User: The target is the ribosomal subunit interface protein: MTIQLNTDKNLTVHQEYEEKIKGMIKEGIGKFDDLITRLEVHLSDENGSKEGLDDKRCLLEARISGREPVAVSSLGNNYDLAIHGAIAKLKSKLETIAGKLKAH

The starting design is a nanobody: EVQLVESGGGLVQPGGSLTLSCAASGFTSRIFGMAWYRQAPGKKRELVAGILLLGSTFYADSVKGRFTISRDNAKNSVYLQMNSLRAEDTAVYYCAAGSGDVTFLDLDDLYWGQGTLVTVSS

Predicted starting complex, target first:
């Protein structure tokens, strides 16, 4: 699969963290590599005017070969947690999709 | 209160064109995906086209090359340009939207409009 990382303005992701994110994705959903053609990753800070809440968000859009795309989103206190949560959600959706394909 | 309002349906001759519009309101969080489904009498509701917040699109094989989906994220609106219409495109067209996790395989996770009828007949 091709992995594309995008961020909102005001967020810079250095190469080392980009490689960490790709590693987390491979660990979590790498077994679906033949199913996913492209994964869009978008990181954002949702805590605009509010203090004390840690609203980091990871959005994943997965383009699935020959099928409808899937979007999942997770919030966390930091980007590692948001990314991990989104990967877990996507893994669950992919397992459901793969199960339906197997049952056909 | 979540509302999806479709417009643009009607009667059209084969080979003609229509543009469907859907405006979403009342969502408390960002809309990650919007789509058009259709249901002909006696058939299952089927996905026609979908578009996600970051621009990923999908088209059913039966409409690819003839239909174009687009969205205006600032207005929470989605549009379906339907060209080269055929009799088999006759159906009630439904707008759908998801503000959480979006999979077009699971119809229960989506909010639905009430539908707009498209009739293609000579």
């Amino acid at each position: 699969m091709t992995i594309q990382l995008n961020t909102d303005k005001n967020l810079t992701v250095h190469q080392e963290y980009e490689e960490k994110i790709k590693g987390m994705i491979k660990e979590g959903i790498g077994k679906f590599d033949d199913l996913i053609t492209r994964l869009e990753v978008h990181l954002s800070d949702e805590n605009g005017s509010k203090e004390g809440l840690d609203d980091k968000r990871c959005l994943l859009e997965a383009r699935i070969s020959g099928r409808e795309p899937v979007a999942v989103s997770s919030l966390g206190n930091n980007y590692d947690l948001a990314i991990h949560g989104a990967i877990a959600k996507l893994k669950s959706k992919l397992e459901t999709i793969a199960g339906k394909l197997k049952a056909h | 209160e979540v509302q999806l309002v479709e417009s643009g349906g009607g009667l059209v001759q084969p080979g003609g064109s229509l543009t469907l519009s859907c405006a979403a309101s009342g969502f408390t969080s960002r809309i990650f995906g919007m789509a058009w489904y259709r249901q002909a009498p006696g058939k299952k509701r089927e996905l026609v086209a979908g578009i996600l917040l970051l621009g990923s699109t999908f088209y059913a094989d039966s409409v690819k090359g003839r239909f174009t989906i687009s969205r205006d994220n600032a207005k929470n609106s989605v549009y379906l340009q339907m060209n080269s219409l055929r009799a088999e495109d006759t159906a009630v067209y439904y707008c759908a939207a998801g503000s959480g996790d979006v999979t077009f395989l699971d119809l229960d996770d989506l909010y639905w409009g009430q539908g707009t009828l498209v009739t293609v007949s000579s």

How does it sit on the target?

Advisor: All the structures and changes in binding here are predictions, not measurements. Numbering is sequential along each chain, with no antibody scheme.

In CDR2, L52, L53, L54 and S56 gather around target strand residue E61, while F58 lies against the target's R67–P69 loop. In CDR3, F104 meets the same loop, V102 pairs backbones with target A71, and D101 and T103 reach K89 and K93 on a target helix. CDR1 contributes R30 and F32. This design is our first reference, the one a mutant has to beat.

User: Rate R30F/T103E: helps, hurts, or neutral?

Advisor: It is predicted to hurt. Binder R30 forms a salt bridge with target E46, and T103 rests against target K93. The mutant has no reliable placement on the target, so neither edit can be singled out.

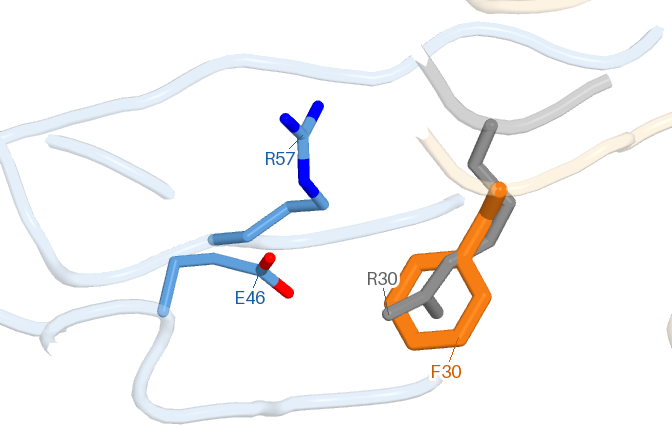
R30F is shown near target E46 and R57, with the old side chain gray, the new one orange and target residues blue. In every panel, a dashed line is a polar contact in that particular model; the discussion ignores those that don't recur across predictions.

User: Does L52D/V102A give better affinity than the reference has?

Advisor: No, poorer predicted affinity. Binder L52 touches target E61, P69 and A71, and V102 bonds to A71 through its backbone. Aspartate might repel E61, but the mutant's position is uncertain and V102A could contribute.

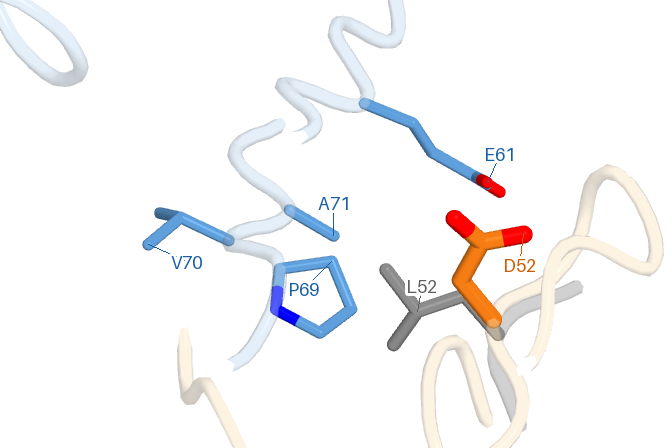
L52D is overlaid on the earlier pose, near target E61, P69, V70 and A71.

User: Relative to the reference, is L52H/F104V a tighter or a looser binder?

Advisor: Looser, by prediction. Both original side chains lie against target P69, with F104 also covering E68. No clear binding mode emerges, so lost hydrophobic packing is only a plausible cause.

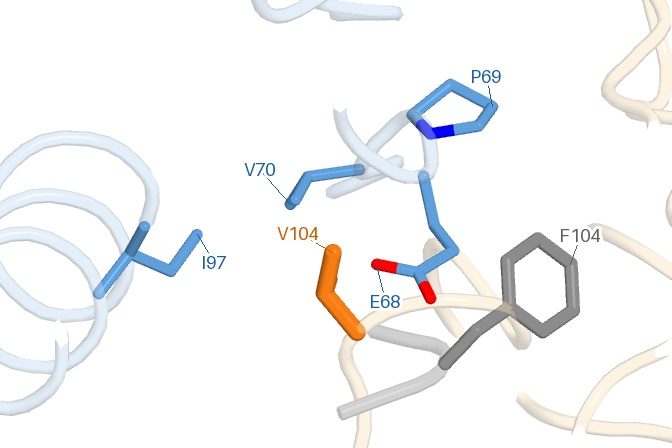
F104V is overlaid on the earlier pose, near target E68, P69, V70 and I97.

User: How does R30Q/T103W rate?

Advisor: It is expected to hurt. Glutamine cannot keep the salt bridge to target E46, and tryptophan adds bulk where threonine meets target K93. The modelled complex is too uncertain to say which matters.

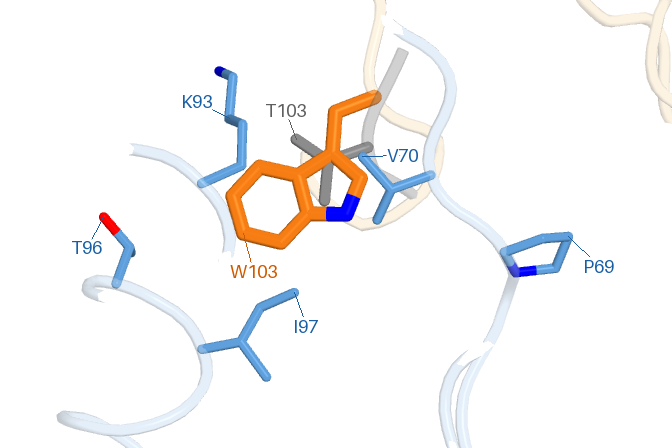
T103W is shown with target P69, V70, K93, T96 and I97.

User: Does T103I alone improve affinity?

Advisor: No, computed affinity is poorer. The residue beside target K93 loses its hydroxyl and grows, but there are no dependable new contacts to explain the result.

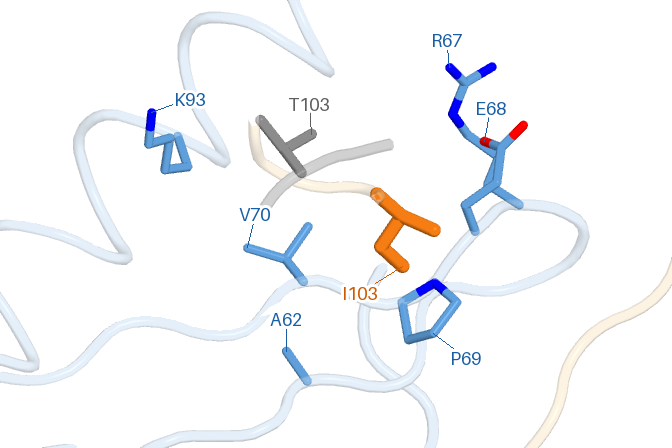
T103I is overlaid on the earlier pose, near target E68, P69, V70 and K93.

User: Is L53G tighter or looser than the reference?

Advisor: It is predicted to be looser. Binder L53 makes a backbone hydrogen bond with target E61, and the mutant finds no convincing fit. Glycine still has a backbone to offer, so the side chain may help hold CDR2 in shape.

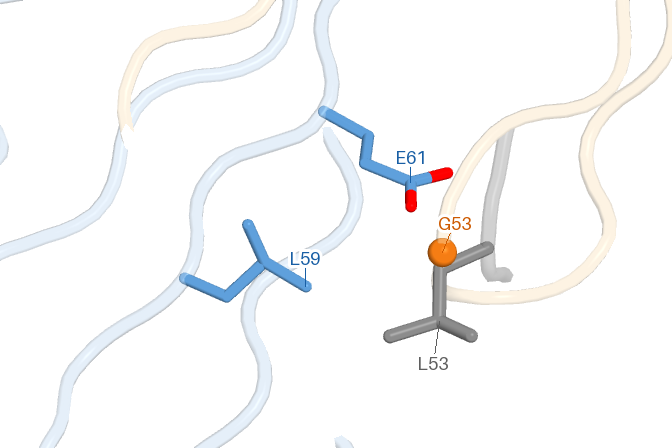
L53G is shown with target L59 and E61.

User: Does F104K/D109L help, hurt, or do neither?

Advisor: It hurts predicted binding. Binder F104 loses the ring that covers target E68 and P69, while D109, also in CDR3, has no lasting target contact. The ring is the likelier cause, though the edits come together and the new placement is unclear.

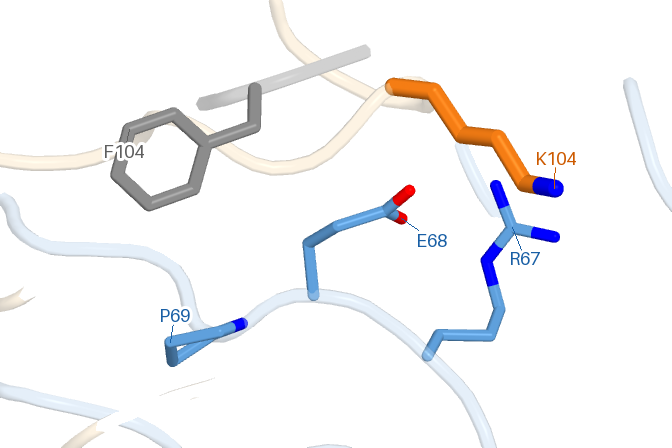
F104K is overlaid on the earlier pose, near target R67, E68 and P69.

User: Does F58R give better affinity?

Advisor: No, poorer modelled affinity. Binder F58 lies along target R67, E68 and P69. Arginine gives up the ring and might repel R67, although the mutant cannot be placed reliably.

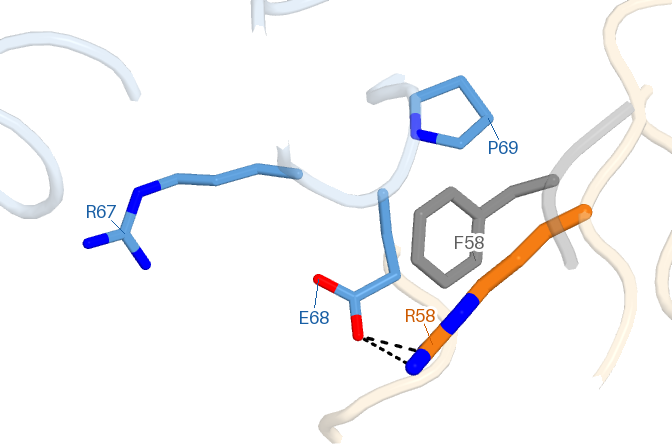
F58R is shown with target R67, E68 and P69.

User: Is R30E/L52H tighter or looser?

Advisor: Looser, as computed. Binder position 30 takes on the same charge as its former partner, target E46, and position 52 becomes more polar beside target P69 and A71. Either could matter, and the bound arrangement is unresolved.

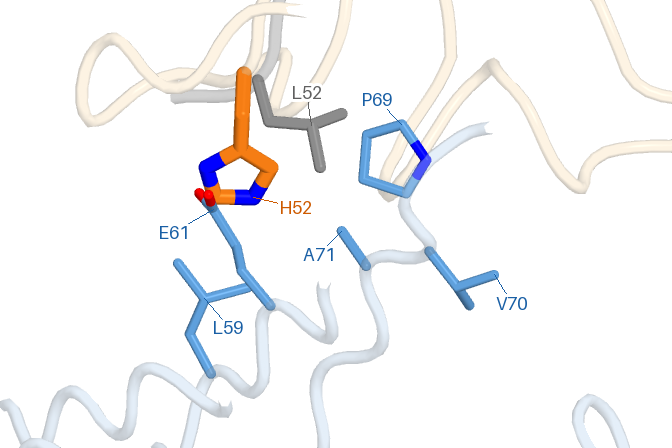
L52H is overlaid on the earlier pose, near target L59, E61, P69 and A71.

User: Rate L53I/F58Y: helps, hurts, or neutral?

Advisor: It is predicted to help, and becomes the reference. Binder I53 now leans on target L59, while the backbone bond L53 makes with target E61 is not seen here. Y58 keeps the ring against target R67, E68 and P69. The new hydrophobic contact may be useful, but neither edit is tested alone.

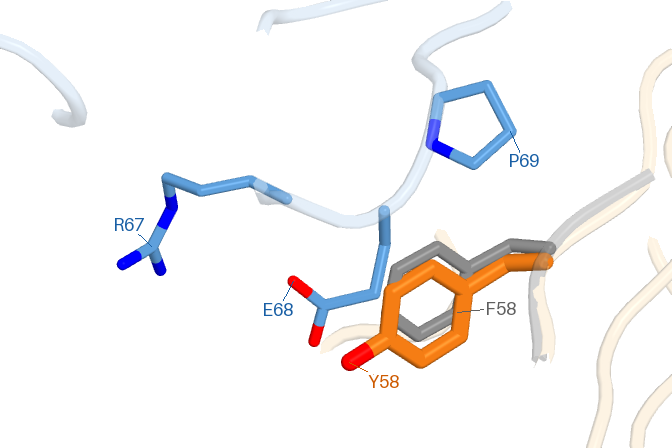
F58Y is shown with target R67, E68 and P69.

User: Does S29G/T103I give better affinity than this new reference has?

Advisor: No, poorer predicted affinity. Binder position 29, in CDR1, makes no consistent target contact either way. T103 only grazes target A71 in this reference, and isoleucine sits more fully against it, so the contacts do not explain the loss. T103I also fares worse alone.

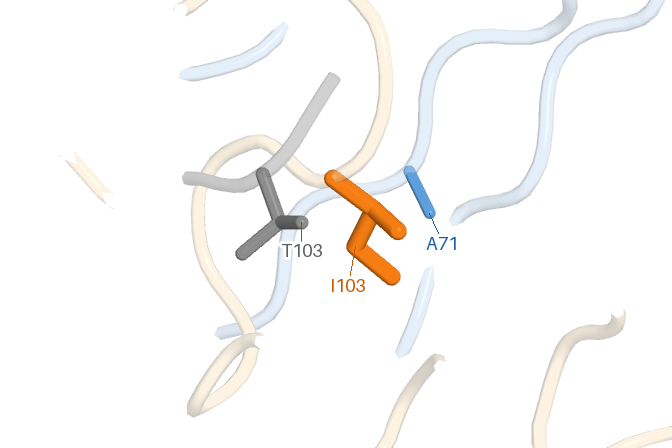
T103I is shown with target A71.

User: Is F32L a tighter or a looser binder?

Advisor: Tighter, by prediction, so the edit is carried forward. Binder F32 touches target L59 and S73, whereas leucine settles along A71, V72 and S73. The smaller, still hydrophobic side chain may fit that strand better.

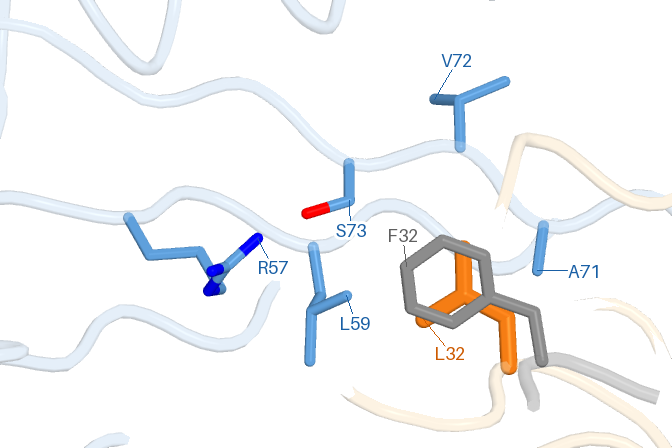
F32L is shown with target R57, L59, A71, V72 and S73.

User: How does F104N rate?

Advisor: It is expected to hurt. Binder F104 rests on target E68, but asparagine only brushes target K100, and the nanobody shifts. Binder D106 gains a salt bridge with K100, among other new contacts, while R30 loses target E46 and L52 loses target A71. The ring seems to help anchor the orientation.

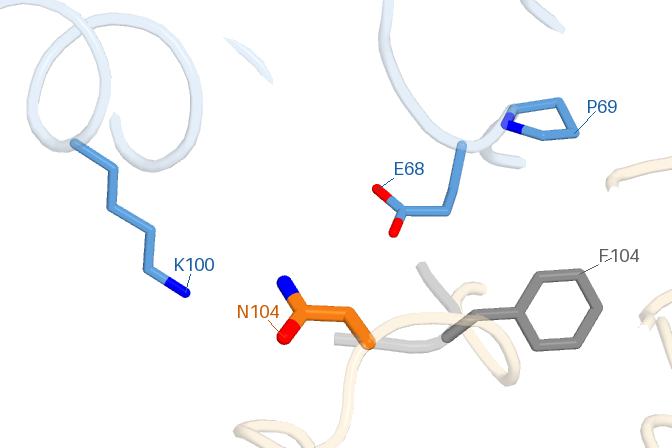
F104N is shown with target E68, P69 and K100.

User: Does R30I/L110F improve affinity?

Advisor: Yes, computed affinity is better, and both edits join the reference. Binder R30 pairs with target E46 but also sits against positively charged R57. Isoleucine gives up the salt bridge and keeps the R57 contact without the like charge, which may be a good trade. Position 110, in CDR3, has no stable target contact before or after, though an indirect contribution is possible.

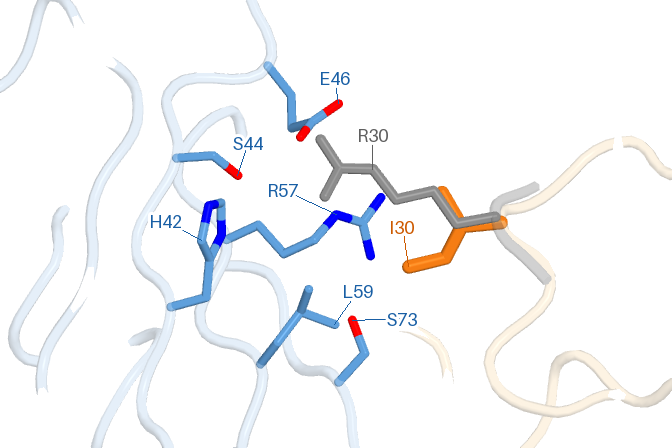
R30I is shown with target H42, E46, R57 and L59.

User: Relative to that reference, is V102Y tighter or looser?

Advisor: Neither; predicted affinity is about the same, so valine stays. Both residues bond backbone to backbone with target A71, which probably explains why the side chain matters little here.

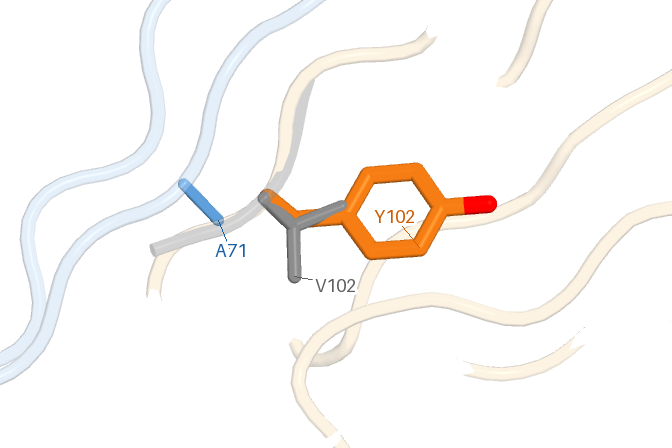
V102Y is shown with target A71.

User: Does F104R help, hurt, or do neither?

Advisor: It hurts modelled binding. The ring against target E68 and P69 gives way to an arginine that forms a salt bridge with E68 and touches V70 and I97. It also comes close to target R67, while binder D106 approaches E68. These like charges and the lost ring may outweigh the new bridge.

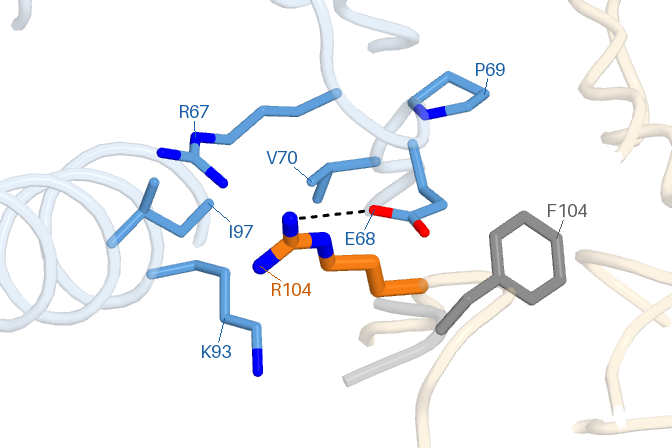
F104R is shown with target R67, E68, P69, V70 and I97.

User: Does L52K give better affinity?

Advisor: No, far poorer predicted affinity. Binder L52 nestles among target E61, P69, V70 and A71, and the lysine mutant has no trustworthy placement. This largely nonpolar patch appears to suit a charge badly, even one opposite to that of E61.

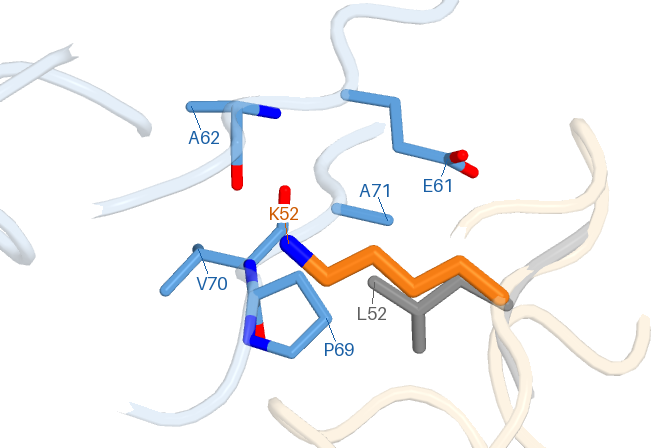
L52K is overlaid on the earlier pose, near target E61, P69, V70 and A71.

User: Is S56E/V102F tighter or looser?

Advisor: It is predicted to be looser. Binder S56 hydrogen-bonds to target E61 and R63. Glutamate gains a salt bridge with R63 but puts negative charge beside E61, and binder I53 and G55 lose the backbone bonds they make with E61 in this reference. F102 keeps its bond to target A71, and CDR3 gains polar contacts with target S73 and K93. That points toward S56E, without isolating it.

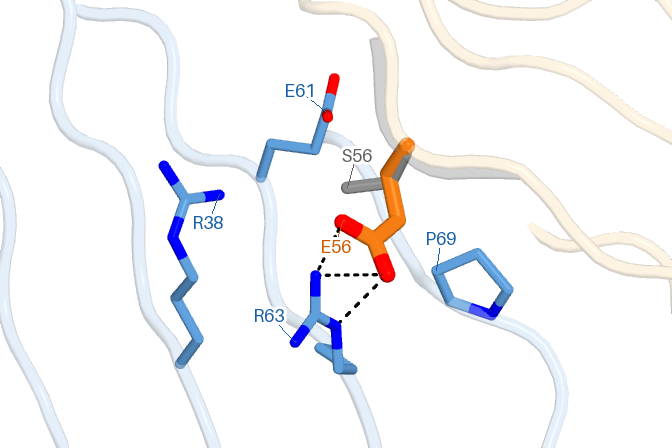
S56E is shown with target R38, E61, R63 and P69.

User: Which design is best overall?

Advisor: The one carrying R30I/F32L/L53I/F58Y/L110F. It is predicted to bind far better than the start, with moderate confidence in the modelled interface.

Its sequence is: EVQLVESGGGLVQPGGSLTLSCAASGFTSIILGMAWYRQAPGKKRELVAGILILGSTYYADSVKGRFTISRDNAKNSVYLQMNSLRAEDTAVYYCAAGSGDVTFLDLDDFYWGQGTLVTVSS

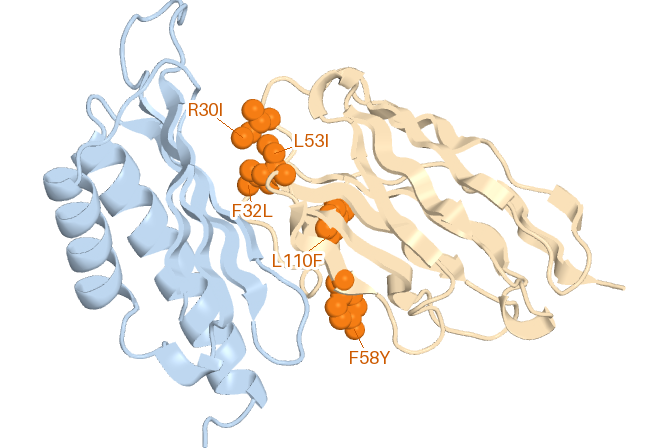
The final complex is shown with the target pale blue, the binder pale orange and side chains that differ from the start as orange spheres.

User: What does this target want from a binder?

Advisor: The predictions favor hydrophobic cover over the target's strands and R67–P69 loop, supported by hydrogen bonds to target E61 and A71. On the binder, that means leucine at 52, aromatic rings at 58 and 104, and leucine over phenylalanine at 32. Isoleucine at 30 and 53, tyrosine at 58 and phenylalanine at 110 are favored too, though only as parts of paired edits.

Binder residues 53 to 56 bond to target E61, where a small polar serine at 56 appears to fit. Position 102 works through its backbone and accepts valine or tyrosine, and no mutant improves on threonine at 103.

The predictions disfavor polar or charged residues at 52, glycine at 53, losing the ring at 58 or 104, and probably an acid at 56. Opposite charges lie close together on this target, so a side chain that gains a salt bridge can also meet a like charge next door.